The patch of target surface in play here poses a mixed chemical problem. Much of it is greasy: Leu24, Leu27, Ala28, Pro39, Leu40 and Phe102. Charged residues sit among these, with Glu31 and Glu100 negative and Lys37 positive, and stretches of exposed backbone offer hydrogen bonds. A binder has to cover the greasy parts while still giving the charges and the backbone suitable partners.

The target is a gene transfer agent family protein from Robiginitomaculum sp., and the sequence shown may be one domain of it. The binder is a 63-residue miniprotein made of three helices. All structures and binding outcomes below were computed, and none has been tested in the lab.

Target sequence: MNGYQKGDVAIKIEGRNYRLRLTLGSLAEIEERLDVKGPLALAEKIRSFGAKNRSNSEALTLLECLMCVAGHKGDVSVPHMVRRAKPMDYMPAIATLFEETFS

Starting binder sequence: MSLKEELIRMFIKVVKRRLAGMSPKRRRNTIEAFVEELEKAGDDEERQRELFRFYTRILNKLP

This is the structural model for those sequences.
């Protein structure tokens, strides 16, 4: 699988497949963009996303960061696809990615 | 030395190894976040060890 790394999680947005990836560098960027200090506070923030049935800007910011790290950086369609993503498209994948990392 | 002090010393070694390619500010912020959580644990040694495992797992697991 071209571009795949262990720990990547797949998602599909409007019929297109993307990968999500977390690295030490993207974790740092995510913490800065979401204004959280450390991975424990990040985990709490991510849990708060599950209390909503609608997309929110912080969840979409997280999604974009994870897609960019997975090799989609510079793909001009990514910001457009992120705006079209629905909670069904990304919430299970984000939960899987962070549960594997945080557990 | 206390368990807390030992865990902090060990965590600093992990940070120096795993975050060597990052800014000094990022390394300091990572250590400070861990220390802050250890302080919240008070004298609960089981919680202190759990925090150490959680933070080091993340640093050791992620590319």

In the starting model, the binder's Leu19, Met22 and Leu62 covered the target's Leu24, while Phe54, Tyr55 and Ile58 gathered around Pro39. Arg26 paired with Glu31, and Glu32 and Glu36 paired with Lys37. This was the first working design. Each trial changed the current working design, and a change was carried forward only if it was predicted to improve binding.

## Trial 1: Met22Glu and Glu32Trp

Met22Glu and Glu32Trp, placed together in the working design, were predicted to shift binding unfavorably, so neither was kept. Met22, in the loop after the first helix, had packed against the target's Leu24; Glu22 made only slight contact with Gly25. On the second helix, Glu32 had formed a salt bridge with the target's Lys37, and Trp32 held no lasting contact. A likely reason is charge: the pair put a negative group beside a greasy leucine and removed one from beside a lysine.

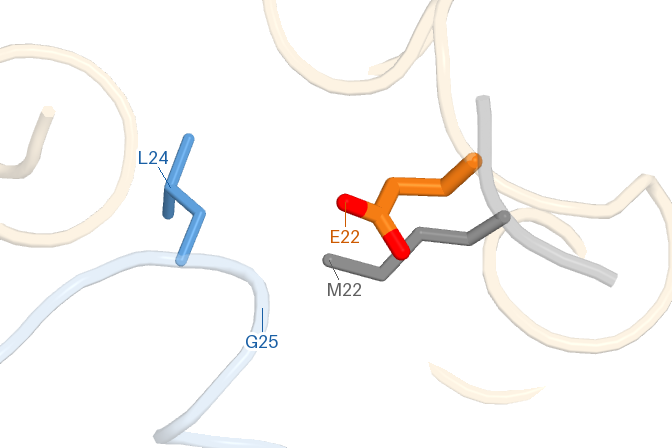
Met22Glu near the target's Leu24 and Gly25, with the old side chain in gray, the new one in orange and the target's residues in blue. Here and below, any dashes link polar atoms that lie close in one sampled model; the description keeps to bonds found in a majority of the models.

## Trial 2: Leu19Val

With Leu19Val, the predicted affinity of the binder for the target fell, and Leu19 stayed. This loop residue had rested on the target's Leu24. The shorter valine had no steady contact there, although the binder's Leu59 moved onto Leu24 instead. The loss probably reflects valine's smaller greasy surface.

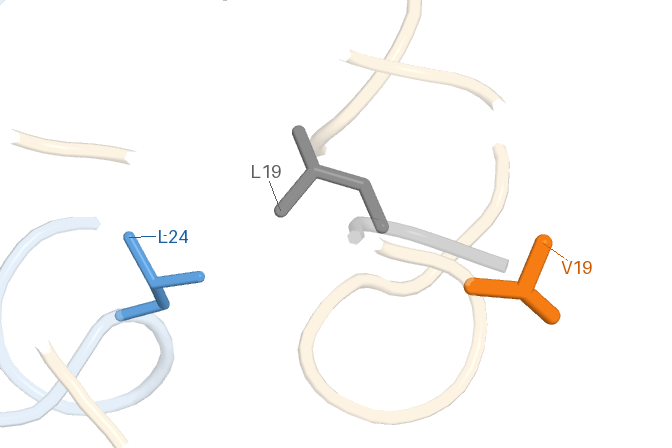
Leu19Val beside the target's Leu24.

## Trial 3: Arg26Met

What was modeled here was Arg26Met, and it appeared to impair binding severely. It was dropped. Arg26, on the second helix, had packed on the target's Ala28 and formed a salt bridge with Glu31. Met26 still touched Ala28 and added Leu24, but it had nothing to offer Glu31's charge, which may be why the change cost so much. The binder's Leu19 also lost its contact with Leu24, while Leu59 gained one.

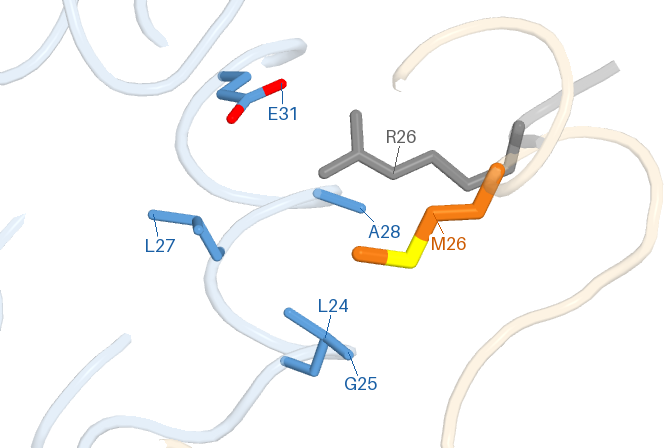
Arg26Met among the target's Leu24, Gly25, Leu27, Ala28 and Glu31.

## Trial 4: Phe54Met and Tyr55Asp

With Phe54Met and Tyr55Asp applied together, binding was presumably much reduced, and the working design was unchanged. Both residues lie on the third helix. Phe54 had packed on the target's Pro39, Leu40 and Phe102, and Tyr55 on Pro39. The model found no reliable placement for the double variant, so its new contacts cannot be read. Losing two aromatic rings, one of them to a charged residue, plausibly left this greasy area poorly covered.

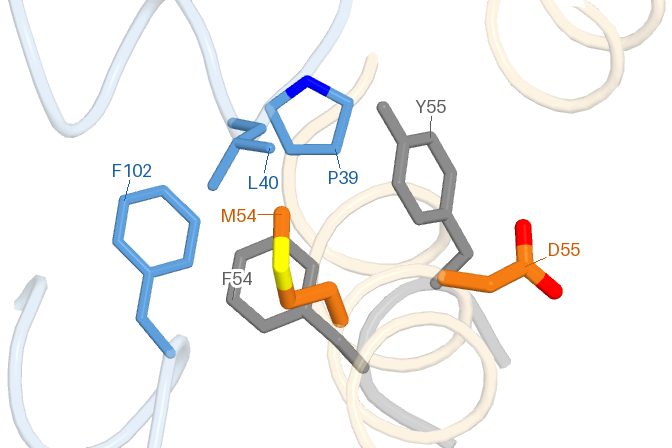
Phe54Met and Tyr55Asp near the target's Pro39, Leu40 and Phe102, with the variant laid onto the earlier design's pose.

## Trial 5: Ile58Thr and Leu62Asp

The binder bearing Ile58Thr and Leu62Asp was predicted to engage the target less tightly than the working design did, and the pair was set aside. Ile58, on the third helix, had packed on the target's Pro39 and Phe102; Thr58 touched Thr101 instead. Near the tail, Leu62 had covered Leu22, Thr23, Leu24 and Thr101. Asp62 exchanged that cover for hydrogen bonds to Thr23 and to the backbone of Gly25, and the whole binder shifted. Those polar contacts probably did not repay the lost greasy ones.

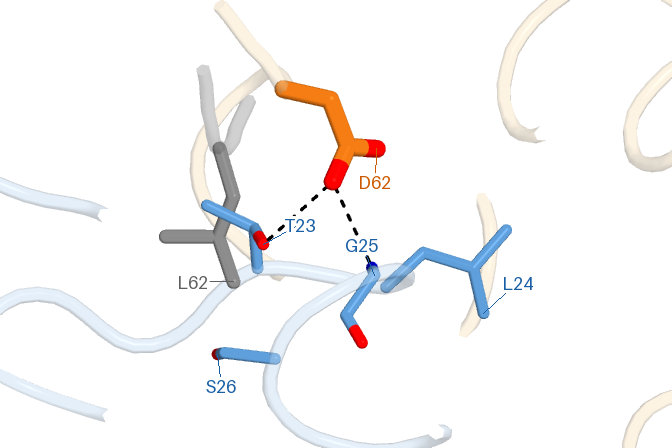
Leu62Asp near the target's Thr23, Leu24, Gly25 and Ser26, with the old binder laid onto the new pose.

## Trial 6: Leu19Ser

The model estimated that Leu19Ser diminished binding, so Leu19 remained. As with valine at this position, the contact with the target's Leu24 disappeared. The binder's Leu62 picked up a contact with Leu27. Serine is both small and polar, so it was probably a poor match for a leucine on the target.

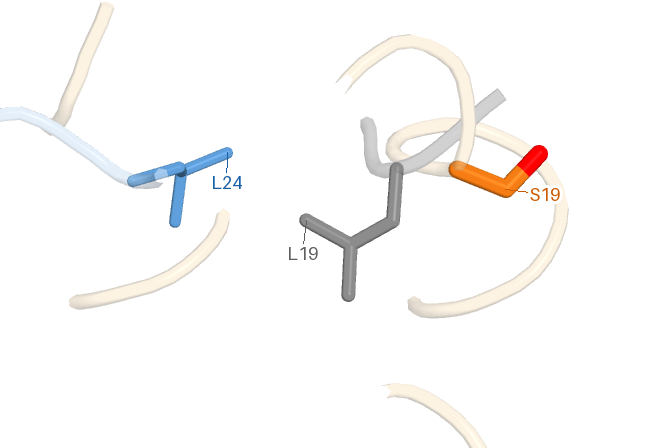
Leu19Ser beside the target's Leu24.

## Trial 7: Ile58Leu and Leu62Tyr

Ile58Leu and Leu62Tyr, introduced together, were predicted to shift binding strongly in the wrong direction. The working design kept Ile58, with its contacts to the target's Pro39 and Phe102, and Leu62, which spanned Leu22, Thr23, Leu24 and Thr101. Both replacements were sizeable and largely greasy, so lost greasiness is not an obvious explanation. The variant had no dependable pose, and the cause stayed open.

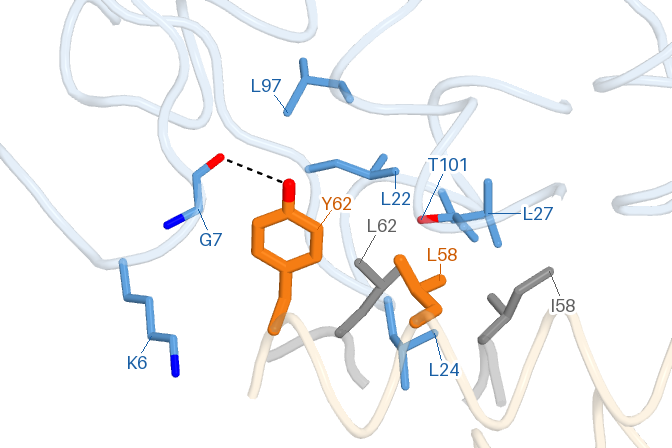
Ile58Leu and Leu62Tyr among the target's Lys6, Gly7, Leu22, Leu24, Leu27, Leu97 and Thr101.

## Trial 8: Met22Gln and Leu62Ala

With Met22Gln and Leu62Ala, the predicted affinity fell sharply, and both were rejected. Met22 and Leu62 had each packed on the target's Leu24, with Leu62 also reaching Leu22, Thr23 and Thr101. Again the model could not place the variant reliably. One mutation swapped a greasy side chain for a polar one and the other cut a large side chain down to a methyl group, so reduced greasy cover is a reasonable inference. The two effects cannot be separated.

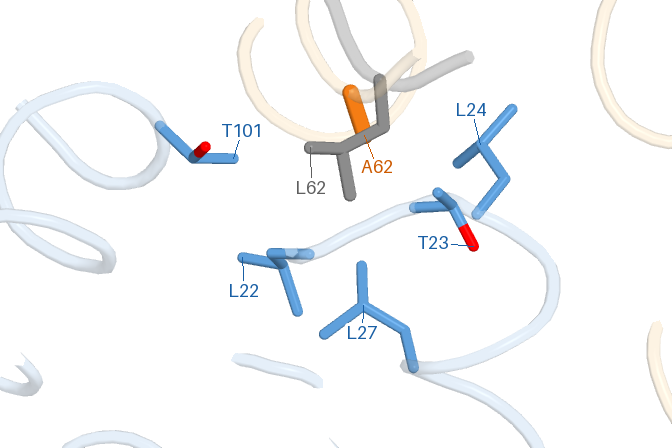
Leu62Ala near the target's Leu22, Thr23, Leu24, Leu27 and Thr101.

## Trial 9: Arg26Tyr

What was modeled here was Arg26Tyr, and it appeared to enhance binding. Tyr26 was carried forward into the working design. Arginine had packed on the target's Ala28 and paired with Glu31 through charge. Tyrosine kept the Ala28 contact, packed on Glu31 as well, and replaced the salt bridge with a hydrogen bond to Glu31. Tyrosine probably suited this mixed spot because it combines a broad ring with a polar hydroxyl.

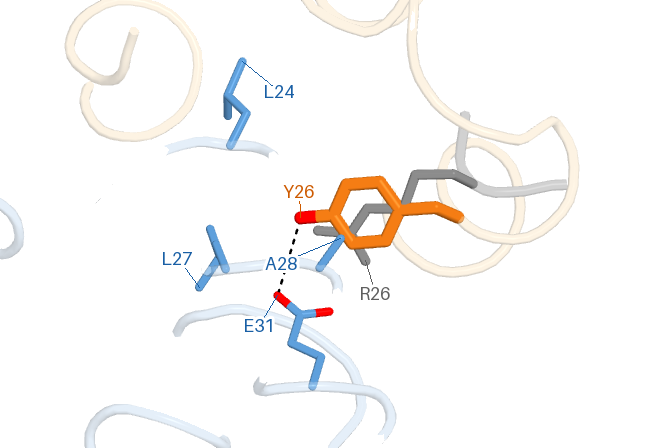
Arg26Tyr among the target's Leu24, Leu27, Ala28 and Glu31.

## Trial 10: Tyr26Phe and Ala33Gln

With Tyr26Phe and Ala33Gln applied, binding was presumably reduced, and Tyr26 and Ala33 stayed. Phe26 still packed on the target's Ala28 but lost both its packing and its hydrogen bond with Glu31. Gln33, on the same helix, kept Ala33's contact with Lys37 and added Gly38, while the neighboring Glu32 lost its salt bridge with Lys37. The missing hydroxyl at position 26 may have mattered, but the disturbance around Lys37 came with it.

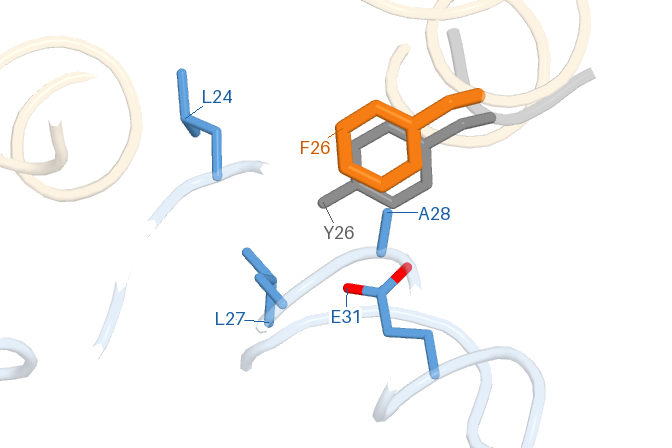
Tyr26Phe among the target's Leu24, Leu27, Ala28 and Glu31.

## Trial 11: Glu32Asp and Ile58Gln

The binder bearing Glu32Asp and Ile58Gln was predicted to engage the target far less tightly than the working design did. Neither mutation was kept. Glu32 had packed on the target's Lys37 and paired with its charge. Asp32, with the same charge on a shorter side chain, held no steady contact, and Glu36 lost its own salt bridge with Lys37. Gln58 kept Pro39 and Thr101 and gained Leu27, but gave up Phe102. The weakened hold on Lys37 was probably part of the cost, and the polar side chain at position 58 may have added to it.

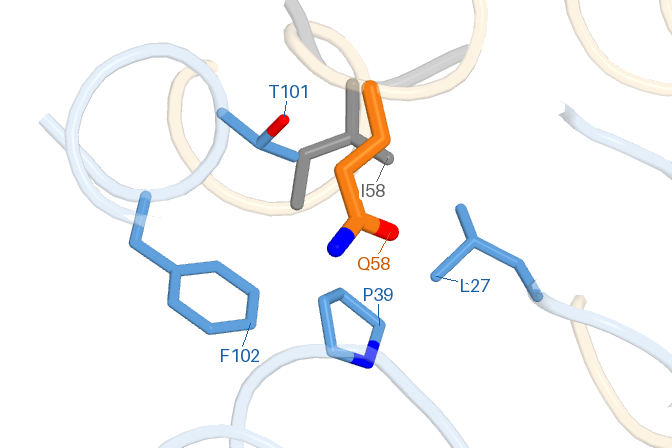
Ile58Gln among the target's Leu27, Pro39, Thr101 and Phe102.

## Trial 12: Met22Trp and Phe54Trp

The model estimated that Met22Trp and Phe54Trp together greatly diminished binding, and the working design stood. On paper the contacts looked rich. Trp22 kept the target's Leu24 and added Gly25, while Trp54 kept Pro39, Leu40 and Phe102 and gained a hydrogen bond to the backbone of Phe102. Lys61 did lose its hydrogen bond to the backbone of Glu100, but that hardly accounts for so large a drop. The added bulk may have been hard to accommodate, though the contacts do not show it.

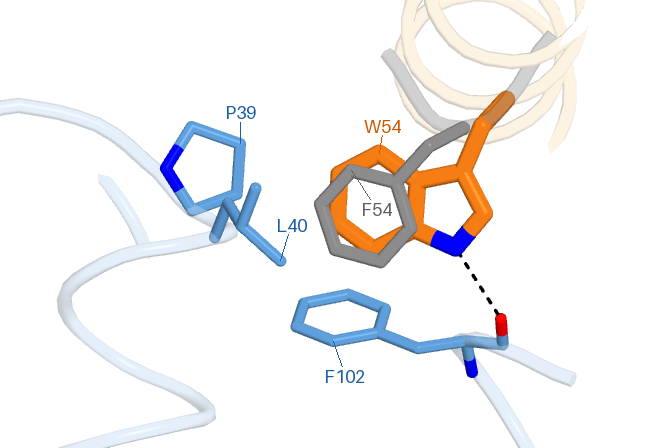
Phe54Trp near the target's Pro39, Leu40 and Phe102.

## Trial 13: Met22Leu and Ile58Val

Met22Leu and Ile58Val, placed together in the working design, were predicted to shift binding favorably, and both were carried forward. Leu22 still packed on the target's Leu24, and Val58 still packed on Pro39, Thr101 and Phe102. Around them, Arg18 gained a contact with Leu24, and Arg57 gained hydrogen bonds to the backbone of Glu100 and Thr101. Both replacements stayed greasy, which fits their surroundings, but the trial cannot say which one helped.

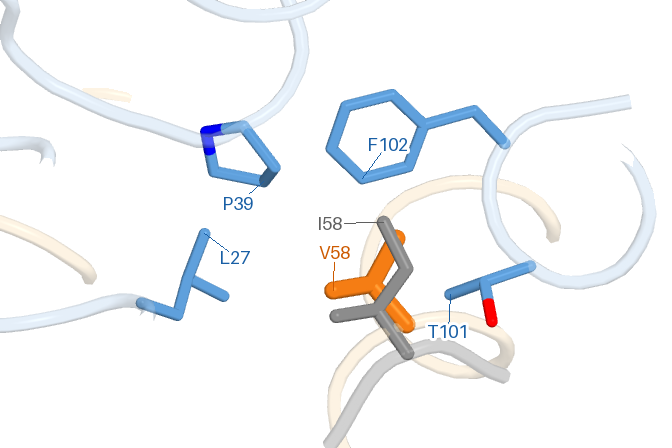
Ile58Val among the target's Leu27, Pro39, Thr101 and Phe102.

## Trial 14: Met10Arg and Gln48Lys

With Met10Arg and Gln48Lys, the predicted affinity rose, and both joined the working design. Position 10 is on the first helix and position 48 on the third. Neither residue touched the target steadily before or after the change. Both mutations added positive charge away from the interface, but the contacts do not explain the gain.

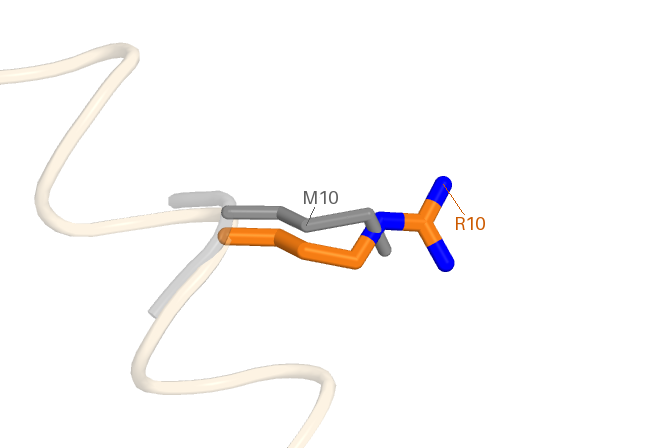
Met10Arg on the binder's first helix, with no target residue close enough to be drawn.

## Trial 15: Leu51Tyr and Leu59Ile

What was modeled here was Leu51Tyr with Leu59Ile, and the pair appeared to impair binding. Both leucines, on the third helix, were kept. Leu51 had only grazed the target's Leu40, whereas Tyr51 packed on it properly. Ile59 touched Leu24 as lightly as Leu59 had. Elsewhere, Leu62 gained Leu27 and Arg18 lost Leu24. These contacts give no clear reason for the decline.

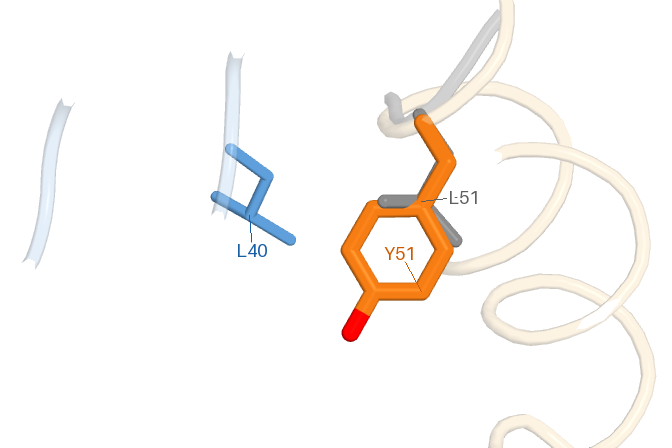
Leu51Tyr beside the target's Leu40.

## Trial 16: Tyr55Arg

With Tyr55Arg applied, binding was presumably reduced, and Tyr55 stayed. Tyrosine had packed on the target's Pro39 and Leu40; arginine kept only Pro39. The binder's Glu32 and Glu36 also lost their salt bridges with Lys37, and Ala33 lost its packing there. A second positive charge near Lys37 was probably unwelcome, on top of the lost aromatic cover.

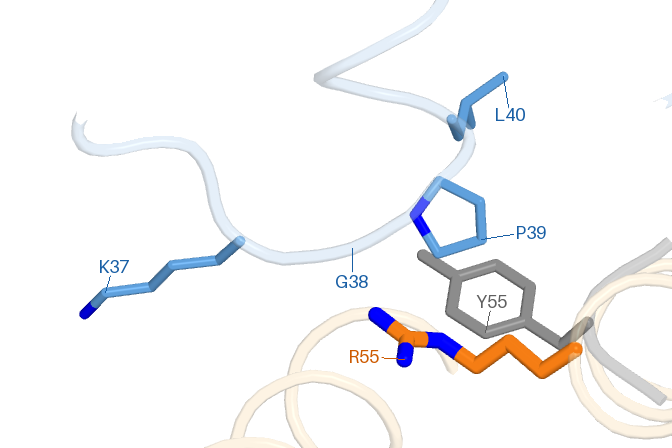
Tyr55Arg near the target's Lys37, Gly38, Pro39 and Leu40.

## Trial 17: Leu19Val and Leu22Met

The binder bearing Leu19Val and Leu22Met was predicted to engage the target less tightly than the working design did, so both leucines remained. Val19 and Met22 each still packed on the target's Leu24. The losses lay elsewhere: Arg18 left Leu24, Tyr26 no longer packed on Glu31, and Lys61 lost its hydrogen bond to the backbone of Glu100. A new salt bridge between the binder's Lys25 and the target's Glu32 evidently did not compensate in the model. Which mutation did the harm is unclear.

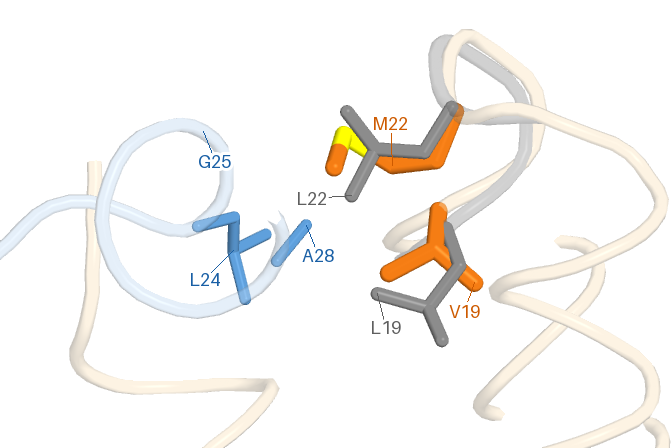
Leu19Val and Leu22Met near the target's Leu24, Gly25 and Ala28.

## Trial 18: Tyr55Phe and Leu62His

The model estimated that Tyr55Phe and Leu62His together diminished binding, and neither was adopted. Phe55 kept tyrosine's contacts with the target's Pro39 and Leu40. His62 kept all of leucine's contacts and added a hydrogen bond to Thr101. Meanwhile, Arg57 lost its hydrogen bond to the backbone of Thr101 and its packing on Ser103, and Lys61 lost its hydrogen bond to the backbone of Glu100. These lost polar contacts may explain the drop, but not which mutation caused it.

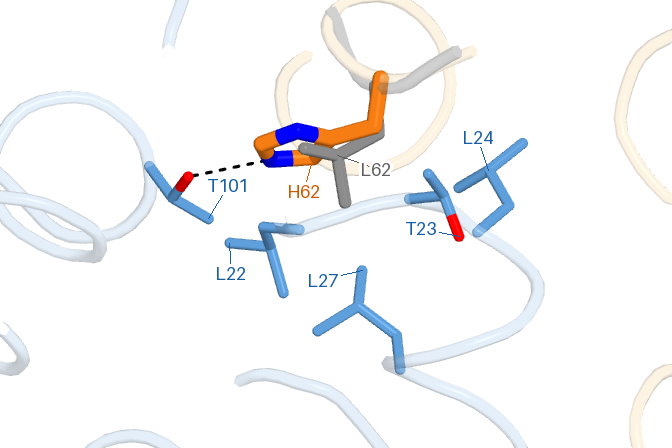
Leu62His among the target's Leu22, Thr23, Leu24, Leu27 and Thr101.

## Trial 19: Ala33Ser and Arg57Lys

Ala33Ser and Arg57Lys, placed together in the working design, were predicted to leave binding about where it was, so the working design was not changed. Ser33 kept the contact with the target's Lys37 and added a hydrogen bond to its backbone. Lys57 kept arginine's positive charge and its hydrogen bond to the backbone of Glu100, but lost those to Thr101 and Ser103. Gains and losses may have roughly canceled out.

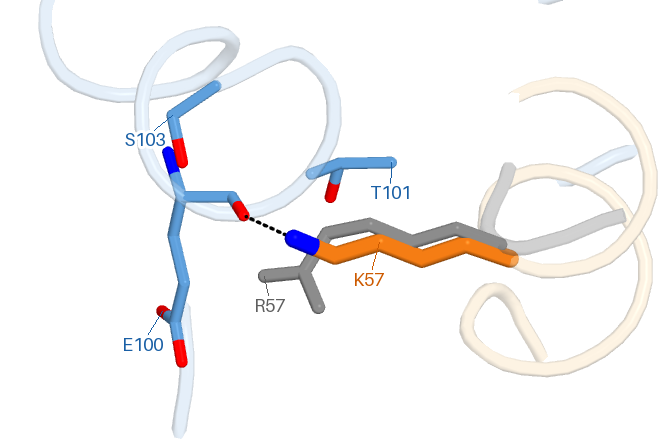
Arg57Lys near the target's Glu100, Thr101 and Ser103.

## The final design

The best design overall was the one that emerged from trial 14. It carried Met10Arg, Met22Leu, Arg26Tyr, Gln48Lys and Ile58Val, and was predicted to bind far better than the starting binder.

Final binder sequence: MSLKEELIRRFIKVVKRRLAGLSPKYRRNTIEAFVEELEKAGDDEERKRELFRFYTRVLNKLP

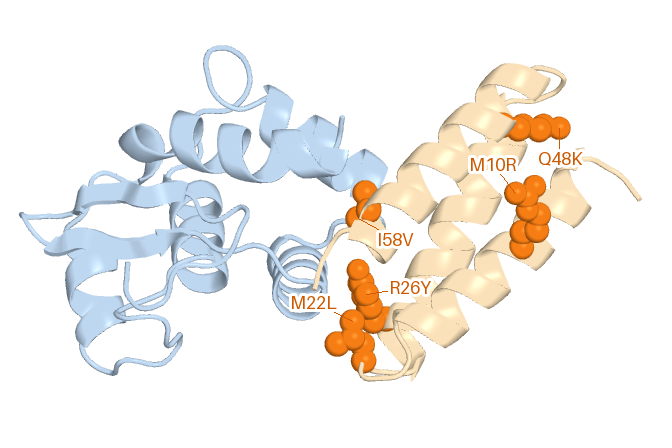
The whole final complex, with the target in pale blue, the binder in pale orange and the side chains that differ from the start shown as orange spheres.

## What this target wants from a binder

Around the target's Leu24, the predictions favor greasy side chains of good size. Leucine at position 19 is the best supported, since valine and serine each did worse there alone. Leucine also looks best at positions 22 and 62, where charged, polar, very small or aromatic replacements all coincided with losses, though always alongside another mutation.

Facing Ala28 and Glu31, position 26 favors tyrosine, a ring with a polar end. Arginine and methionine were both predicted to be weaker in direct comparisons; phenylalanine was tested only with a second change.

Near Pro39, Leu40 and Phe102, the predictions favor phenylalanine at 54, tyrosine at 55 and valine at 58. Arginine at 55 is the clearest thing to avoid. The evidence against the other replacements comes from paired mutations.

Lys37 appears to want negative partners, with glutamate at 32 and 36. Shortening or removing the one at 32 coincided with losses, while 36 was never changed itself. The backbone from Glu100 to Ser103 suits a long, positively charged side chain at 57, where lysine in place of arginine, paired with Ala33Ser, made little difference. Lys61 also belongs to this polar edge, although it was never varied.

Two cautions remain. Extra contacts did not guarantee a better prediction, as the tryptophan pair showed. And the gain from positive charges at 10 and 48, away from the interface, is a modeled result still without an explanation.